Researcher: The target is mouse alpha-tocopherol transfer protein-like (Ttpal): MSEESDSLRTSPSVASLSENELPLPPPDPPGYVCSLTEDLVTKAREELQEKPEWRLRDVQALRDMVRKEYPYLSTSLDDAFLLRFLRARKFDYDRALQLLVNYHGCRRSWPEVFSNLRPSALKDVLNSGFLTVLPHTDPRGCHVLCIRPDRWIPSNYPITENIRAVYLTLEKLIQSEETQVNGIVILADYKGVSLSKASHFGPFIAKKVIGILQDGFPIRIKAVHIVNEPRIFKGIFAIIKPFLKEKIANRFFLHGSDLNSLHTNLPRNILPKEYGGTAGELDTASWNAVLLASEEDFVKEFCQPMPACDNLLGQPLLPEGLISDAQCDDSMRAMKSQLYSCY

The starting nanobody is: QVQLQESGGGLVQPGGSLRLSCAASGFTFSSYEMSWVRQAPGEGREWVSSISSSGSTIYYADSVKGRFTIARDNVKNTLYLLMDSLKSDDTAVYYCARGYDEESYYGMDVWGQGTQVTVSS

This is the structural model for those sequences.
């Protein structure tokens, strides 16, 4: 029986003195400032098993697990950062830890996507209008991430730039506590997608992208609405479906050209005219401005030099690639560790 | 057999009130988010309100906020919509719908037959 005479056995309340805001580091030495409304606190309790009275204890438990099991992992241990992973895994400590490890592993394992990840590096994809976030949340408070593959011209930039823009956007969205609790919705407009464009979504790329969204990023995707999909979409979906967890696969809704079907899920008052809505014309400039205004934050957080080498034992500090919620795939991890050994 | 059966519709004057009921059978009602969706003549379907499986989280469309109240009785497996201050714009067929997954899903996979609400002077 360990008696941490943590000298005063101080209550969690000493660790969190204000719950009004999620401050930039370090606004308070004790850490987390909650910005959730009362309704969102209730939602977090019911859907995520987040109990305000135990929140800081749960964050401390995750922090202790990181220090014990991954002592060489270069990661933030701030309350607000760790809380994202707890929320994404419904306060299951083991699954939250695995998600945190995967989050960093993905960044190391795919430098083509994650190197120099900042808004100013992505102006071609941002200016194309391939991706935006709609200005209105849905009735459940979810941001709607709108993706338009027909705006991508493969000769202008490679598919990895689209993936970079998605990850950049997700990083911005998860800074919001409301988004951590509510999740996001994806609206994907497949109008005009050709076989030429579809050939870029091979199984290898699909596996990496799907794996990151499911097991390597602390965000809750509540639904994926597909509209205007061409006949070849069944083939595209068949390529990605083997990599989807059953729960995620059941969140794909194919509406075709039937906007009435879409509108039972996304009300017209939050949709632009292009999707039969009443919220005006689709606006991509506003979200681009939000991202560009965050340039310095992205450079500070994601564009810093990595430590020289993390191979103290001749192997990567982190498992290579994505790890399922259960355990690492030992064969996949071993193969990928040869690719990341010694930086 | 999974079923949803709405009742309680009818003709009412503007400013009047109605209570809609939806009887659920063939599934564990208390495990699902439930919704009301309406369809006015010549219009597409419009989402009205949703309630979480426990009843603790409730959402309303802006067009009905403050006038409509959704409730559920998990003992009787019944969903309710209490409609007050009715307007002619509320004239529609009202459908009860079951959500697919209470935490993570927008989709509605089971629908009732609908009940007609008519608001006219």
């Amino acid at each position: 029986m360990s008696e941490e005479s943590d000298s005063l056995r101080t209550s969690p309340s000493v660790a969190s003195l204000s719950e009004n805001e999620l401050p930039l580091p370090p606004p308070d030495p004790p850490g987390y400032v909650c910005s959730l409304t009362e309704d969102l606190v209730t939602k977090a309790r019911e859907e995520l098993q987040e109990k305000p009275e135990w929140r800081l204890r749960d964050v401390q438990a995750l922090r202790d697990m990181v220090r014990k099991e991954y002592p060489y992992l270069s990661t933030s241990l701030d309350d607000a950062f760790l809380l994202r992973f707890l929320r994404a895994r419904k306060f299951d400590y083991d699954r939250a830890l695995q998600l945190l490890v995967n989050y960093h592993g993905c960044r190391r394992s795919w430098p083509e996507v994650f190197s120099n990840l900042r808004p100013s590096a992505l102006k071609d994809v941002l200016n194309s209008g391939f991706l935006t976030v709609l200005p209105h949340t849905d009735p459940r408070g979810c941001h709607v991430l709108c993706i338009r593959p027909d705006r991508w011209i493969p000769s202008n930039y490679p598919i990895t730039e689209n993936i970079r823009a998605v990850y950049l956007t997700l990083e911005k969205l998860i800074q919001s506590e409301e988004t951590q609790v509510n999740g996001i919705v994806i609206l994907a407009d497949y109008k005009g997608v050709s076989l030429s464009k579809a050939s870029h979504f091979g199984p290898f790329i699909a596996k990496k992208v799907i794996g990151i969204l499911q097991d390597g990023f602390p965000i809750r995707i509540k639904a994926v609405h597909i509209v205007n999909e061409p006949r070849i979409f069944k083939g595209i979906f068949a390529i990605i479906k083997p990599f989807l967890k059953e729960k995620i696969a059941n969140r794909f809704f194919l509406h075709g050209s039937d906007l009435n079907s879409l509108h039972t899920n996304l009300p017209r008052n939050i949709l632009p005219k292009e999707y039969g809505g009443t919220a005006g014309e689709l606006d991509t400039a506003s979200w681009n401005a939000v991202l560009l205004a965050s340039e310095e934050d992205f450079v500070k957080e994601f564009c810093q030099p990595m430590p020289a080498c993390d191979n103290l034992l001749g192997q990567p500090l982190l498992p290579e690639g994505l790890i399922s919620d259960a355990q690492c795939d030992d064969s996949m991890r071993a193969m990928k560790s040869q690719l990341y050994s010694c930086y | 057999q999974v079923q949803l059966q709405e009742s309680g519709g009818g003709l009412v004057q503007p400013g009047g009130s109605l209570r809609l009921s939806c009887a659920a059978s063939g599934f564990t009602f208390s495990s699902y988010e439930m919704s009301w969706v309406r369809q006015a003549p010549g219009e597409g379907r419009e989402w009205v309100s949703s309630i979480s499986s426990s009843g603790s989280t409730i959402y309303y469309a802006d067009s009905v906020k403050g006038r409509f109240t959704i409730a559920r009785d998990n003992v009787k497996n019944t969903l309710y919509l209490l409609m007050d201050s009715l307007k002619s714009d509320d004239t529609a067929v009202y459908y009860c719908a079951r959500g697919y997954d209470e935490e993570s899903y927008y989709g509605m996979d089971v629908w009732g037959q609908g009940t007609q609400v008519t608001v006219s002077s």

How does it sit?

Modeller: Every structure and binding outcome here is a computer prediction, with nothing measured. Numbering runs sequentially along each chain, without an antibody scheme. In the binder's CDR3, Glu103 forms salt bridges with target Lys90 and Lys247, while Tyr106 hydrogen-bonds to target Asp138. CDR1 and CDR2 meet target Arg140, and framework tryptophans rest against target Pro139 and Thr264. This is our first baseline.

Researcher: What happens with Glu102 to Thr and Ser104 to Thr in CDR3?

Modeller: Predicted affinity decreases sharply. Glu102 has no stable partner and Ser104 only grazes target Lys222, so their contacts don't explain it. The variant cannot be placed reliably.

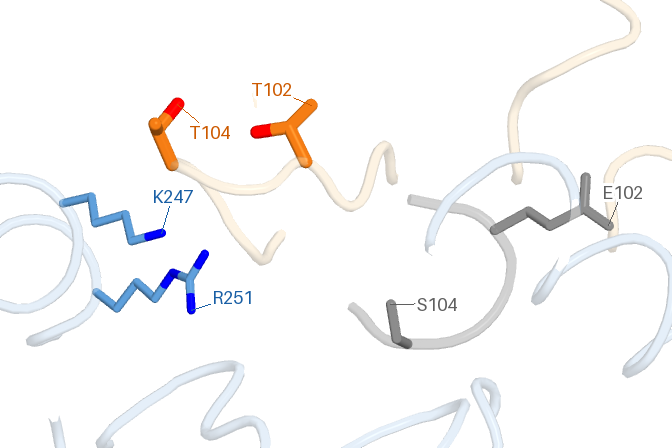
Glu102 to Thr and Ser104 to Thr near target Lys247 and Arg251, with the old binder overlaid on the new pose, old side chains gray, new ones orange and target residues blue. These views use one predicted model apiece and draw its polar contacts as dashes; the text counts only contacts that most of the models share.

Researcher: And Ser104 to Gly alone?

Modeller: The calculation disfavors it. A light touch on target Lys222 gives way to an uncertain pose, perhaps because glycine makes the loop too flexible.

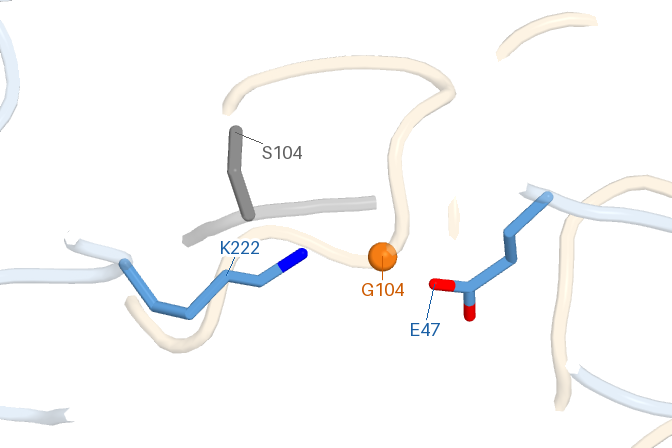
Ser104 to Gly near target Glu47 and Lys222, with the old binder overlaid.

Researcher: Glu103 to Ser with Ser104 to Asp?

Modeller: That pair is strongly disfavored, and no dependable pose emerges. Serine lacks the charge that pairs with target Lys90 and Lys247, and an acid next door apparently cannot substitute.

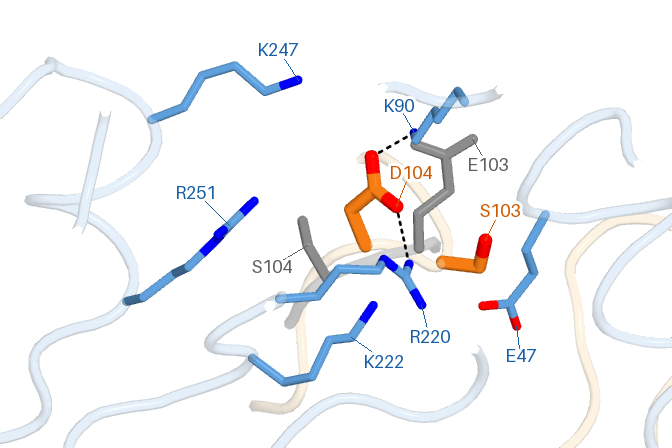
Glu103 to Ser and Ser104 to Asp, with target Lys90, Lys222 and Lys247.

Researcher: What about Arg98 to Lys, at the base of CDR3?

Modeller: Predicted affinity increases slightly, making this the baseline. Neither residue holds a lasting target contact, so the reason is unclear.

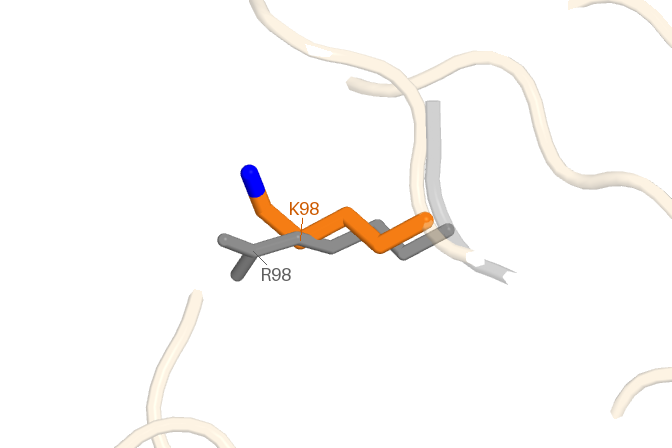
Arg98 to Lys, with no target residue close enough to draw.

Researcher: Suppose we combine Lys98 to Arg with Ser104 to Thr?

Modeller: The variant is disfavored. In the baseline, Ser104 hydrogen-bonds to target Glu47 and, through its backbone, Lys222; threonine merely brushes Lys222. Its extra methyl may fit poorly, though the reversion could contribute.

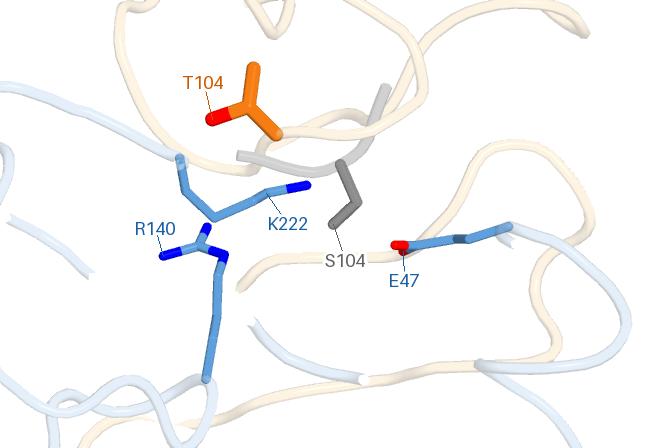
Ser104 to Thr, with target Glu47, Arg140 and Lys222.

Researcher: And Lys98 to Arg, Glu103 to Gln and Ser104 to Asp?

Modeller: Predicted affinity decreases greatly, leaving the pose unresolved. Glutamine is about glutamate's size but cannot form its salt bridges to target Lys90 and Arg251. Charge probably matters, although no swap is isolated.

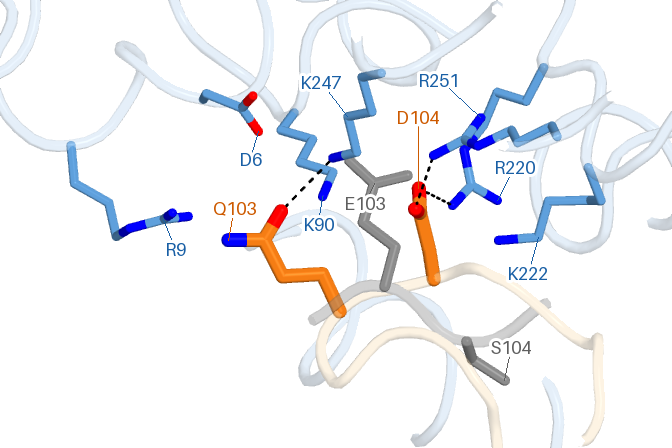
Glu103 to Gln and Ser104 to Asp, with target Lys90, Lys222 and Arg251.

Researcher: What does Val110 to Tyr do, at the end of CDR3?

Modeller: It decreases predicted affinity. Neither side chain engages the target, so the effect looks indirect. Binder Asp101 and Glu102 gain salt bridges, but Tyr106 loses its hydrogen bond to target Asp138 and its packing against Val185 and Asn265.

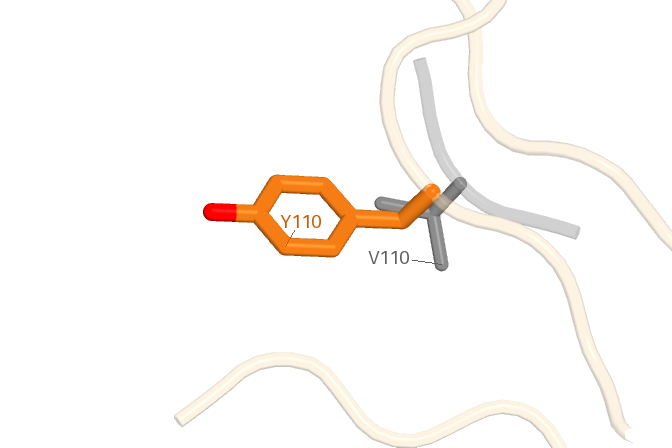
Val110 to Tyr, with no target residue within drawing range.

Researcher: How about Lys98 to Arg, Tyr100 to Leu and Ser104 to Asp, all in CDR3?

Modeller: The calculation disfavors them. Leu100 keeps tyrosine's contact with target Phe253 but loses Asn250. Asp104 trades serine's hydrogen bonds for salt bridges to target Arg220, Lys222 and Arg251, yet lies near Glu47, which may repel it. A pose survives here, hinting that the earlier Asp104 variants suffer from losing Glu103.

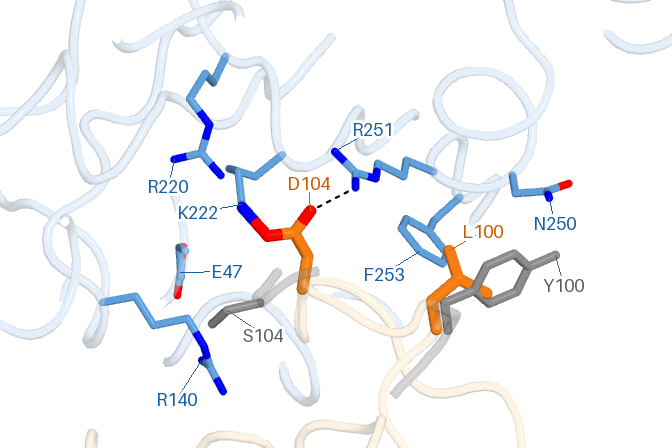
Tyr100 to Leu and Ser104 to Asp, with target Glu47, Lys222, Asn250 and Phe253.

Researcher: In CDR2, what about Ser53 to Trp?

Modeller: It is favored and joins the baseline. Serine has no steady partner, whereas the large indole lies against target Glu46, plausibly burying more surface. Elsewhere, binder Tyr100 gains a hydrogen bond to target Asn250, while binder Gly107 loses one to target Asn265.

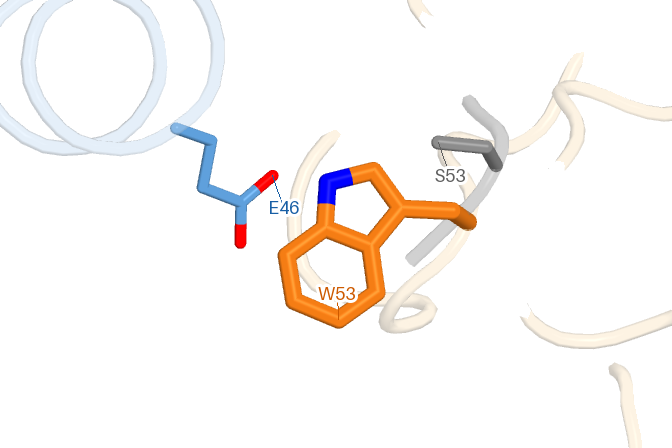
Ser53 to Trp beside target Glu46.

Researcher: And Asp101 to Ser, Glu103 to Tyr and Tyr106 to Asp in CDR3?

Modeller: Predicted affinity decreases steeply, with no trustworthy placement. The swaps remove Asp101's pairing with target Arg251, Glu103's salt bridges across the target's basic patch, and the ring lying against target Asp138 and Arg140. Any of these could matter.

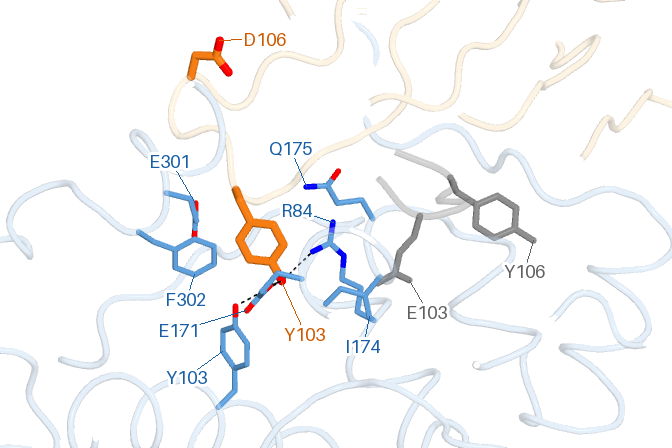
Glu103 to Tyr and Tyr106 to Asp near target Arg84, Glu171 and Phe302, with the old binder overlaid.

Researcher: What of Trp53 to Ser, Lys98 to Arg and Glu103 to Asp?

Modeller: This variant is disfavored. Tryptophan's packing against target Glu46 disappears, and Asp103 bridges only to target Lys90. The shorter acid may lack reach, but two favored swaps are also undone.

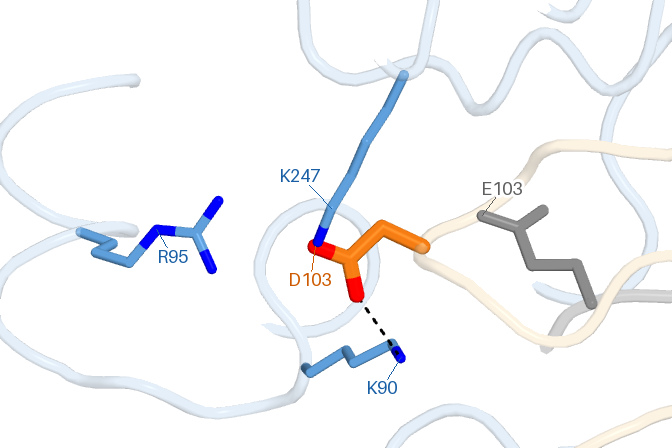
Glu103 to Asp near target Lys90, Arg95 and Lys247, with the old binder overlaid.

Researcher: Take Glu33 to Ala in CDR1, with Ser50 to Ala, Ser56 to Gly and Ile58 to Thr in CDR2.

Modeller: Predicted affinity increases, and all four enter the baseline. Glu33's salt bridge and Ser50's hydrogen bond to target Arg140 vanish, as does Ser56's hydrogen bond to target Glu46; position 58 stays unengaged. Binder Trp47 now leans on Arg140, perhaps given room by the alanines, and binder Glu102 pairs with target Lys247. Credit belongs to the set.

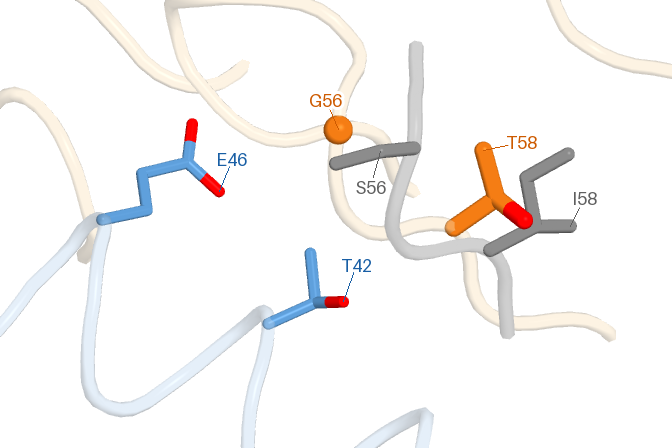
Ser56 to Gly and Ile58 to Thr, with target Thr42 and Glu46.

Researcher: And Ser35 to His, Thr57 to Ser and Ser104 to Thr, one in each CDR?

Modeller: Predicted affinity is essentially unchanged, so the baseline stays. Position 57 loses its hydrogen bond to target Glu46. At previously unengaged positions, His35 skims target Arg140 and Thr104 hydrogen-bonds to target Arg251. Gains and losses may cancel.

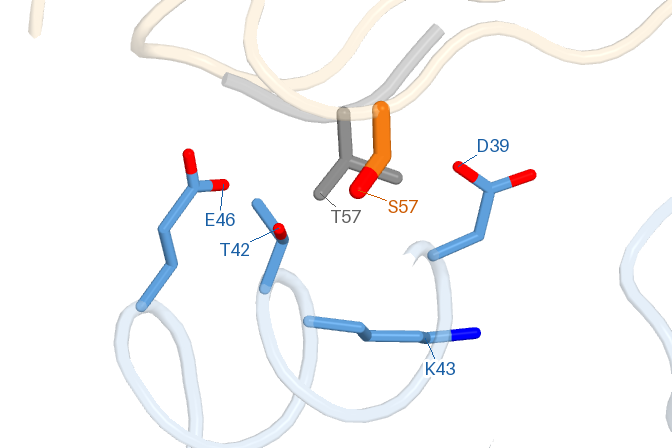
Thr57 to Ser, with target Asp39, Thr42, Lys43 and Glu46.

Researcher: What about Tyr100 to Val with Glu103 to Lys?

Modeller: The calculation heavily disfavors them and finds no reliable pose. Valine removes the ring touching target Phe253. Lysine reverses the charge that pairs with target Lys90, Arg220 and Lys247, probably turning attraction into repulsion.

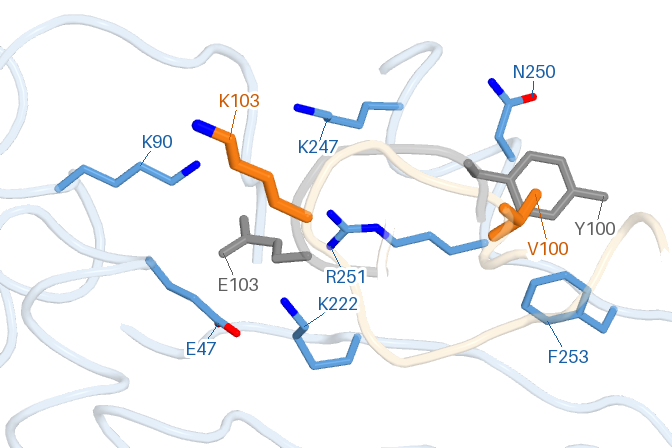
Tyr100 to Val and Glu103 to Lys, with target Lys90, Lys247 and Phe253.

Researcher: Gly56 to Ser in CDR2, Ala61 to Val in the framework and Met108 to Tyr in CDR3?

Modeller: Predicted affinity increases greatly, giving a new baseline. Ser56 settles against target Glu46, which glycine only grazes, and Val61 reaches target Pro267, where alanine has no contact. Tyr108 keeps methionine's packing against target Thr264, hydrogen-bonds to that residue's backbone and also meets Asn265. Binder Trp47 gains a backbone hydrogen bond with Thr264. Together, the swaps seem to seat the framework more snugly.

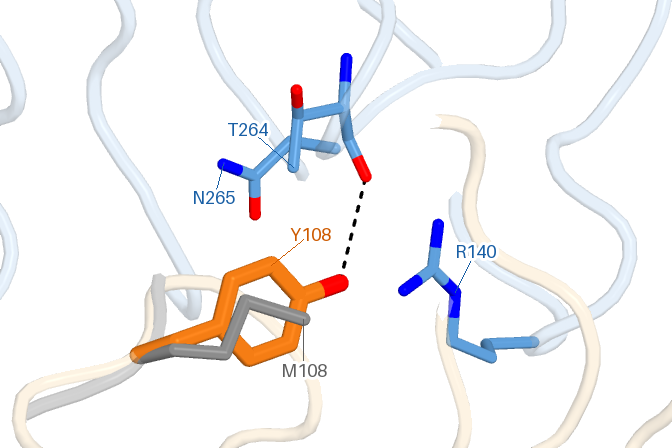
Met108 to Tyr, with target Arg140, Thr264 and Asn265.

Researcher: How do Ser31 to Arg in CDR1, Ala50 to Val and Val110 to Tyr fare?

Modeller: The calculation has no real preference, and none is kept. Val50 adds packing against target Arg140, positions 31 and 110 remain without partners, and binder Glu102 loses its salt bridges, possibly offsetting the gain.

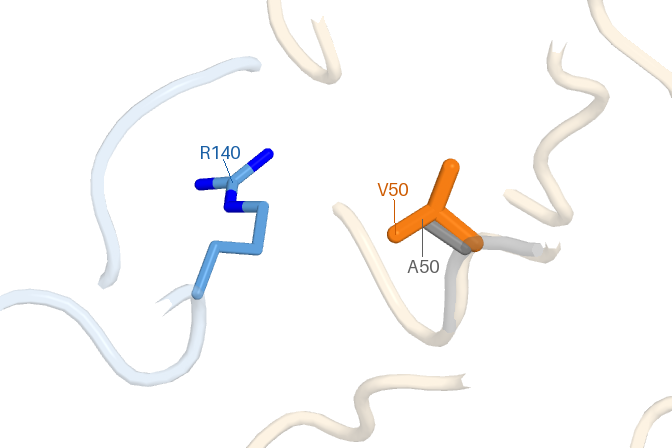
Ala50 to Val beside target Arg140.

Researcher: And Tyr108 to Thr alone?

Modeller: Predicted affinity decreases sharply. Threonine touches target Phe253 instead of Thr264 and Asn265, and binder Arg45 and Trp47 lose backbone hydrogen bonds to Thr264. Tyrosine's long side chain may help hold the framework in place.

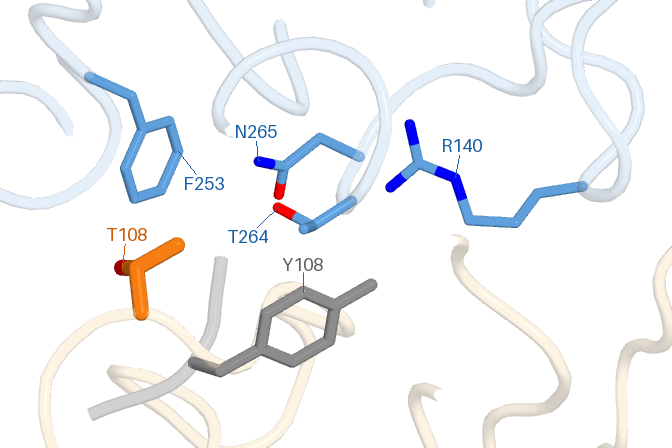
Tyr108 to Thr, with target Arg140, Phe253, Thr264 and Asn265.

Researcher: Which design comes out best overall?

Modeller: The baseline carrying Glu33 to Ala, Ser50 to Ala, Ser53 to Trp, Ile58 to Thr, Ala61 to Val, Arg98 to Lys and Met108 to Tyr. Its predicted affinity is far above the start's, and its sequence is: QVQLQESGGGLVQPGGSLRLSCAASGFTFSSYAMSWVRQAPGEGREWVSAISWSGSTTYYVDSVKGRFTIARDNVKNTLYLLMDSLKSDDTAVYYCAKGYDEESYYGYDVWGQGTQVTVSS

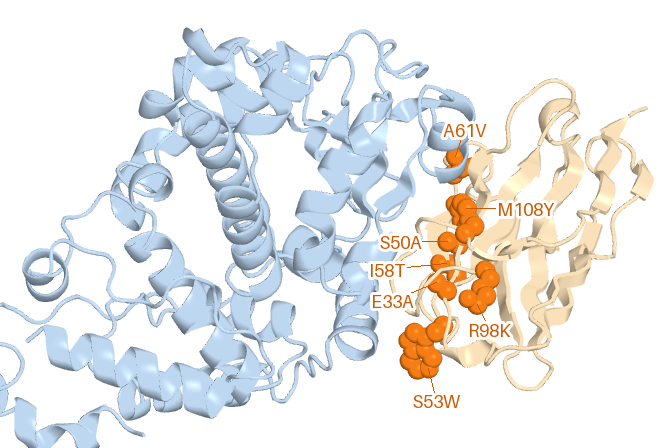
The final complex, with the target pale blue, the binder pale orange and side chains differing from the start as orange spheres.

Researcher: So what does this target want from a binder?

Modeller: The predictions favor an acidic CDR3, especially a long, negative side chain at 103 facing target Lys90, Arg220, Lys222, Lys247 and Arg251, though that position never changes alone. They favor tyrosines around it: binder 100 against target Asn250 and Phe253, binder 106 against target Asp138 and Arg140, and binder 108 against target Thr264 and Asn265. Bulky Trp53 suits the surface at target Glu46, while framework Trp47 and Val61 supply nonpolar contact with target Pro267. A salt bridge to target Arg140 appears dispensable.

The predictions argue against neutralizing or reversing the charge at binder 103, or shrinking 108 to threonine. Serine looks safest at 104, where glycine is disfavored and no variant with threonine or aspartate comes out ahead.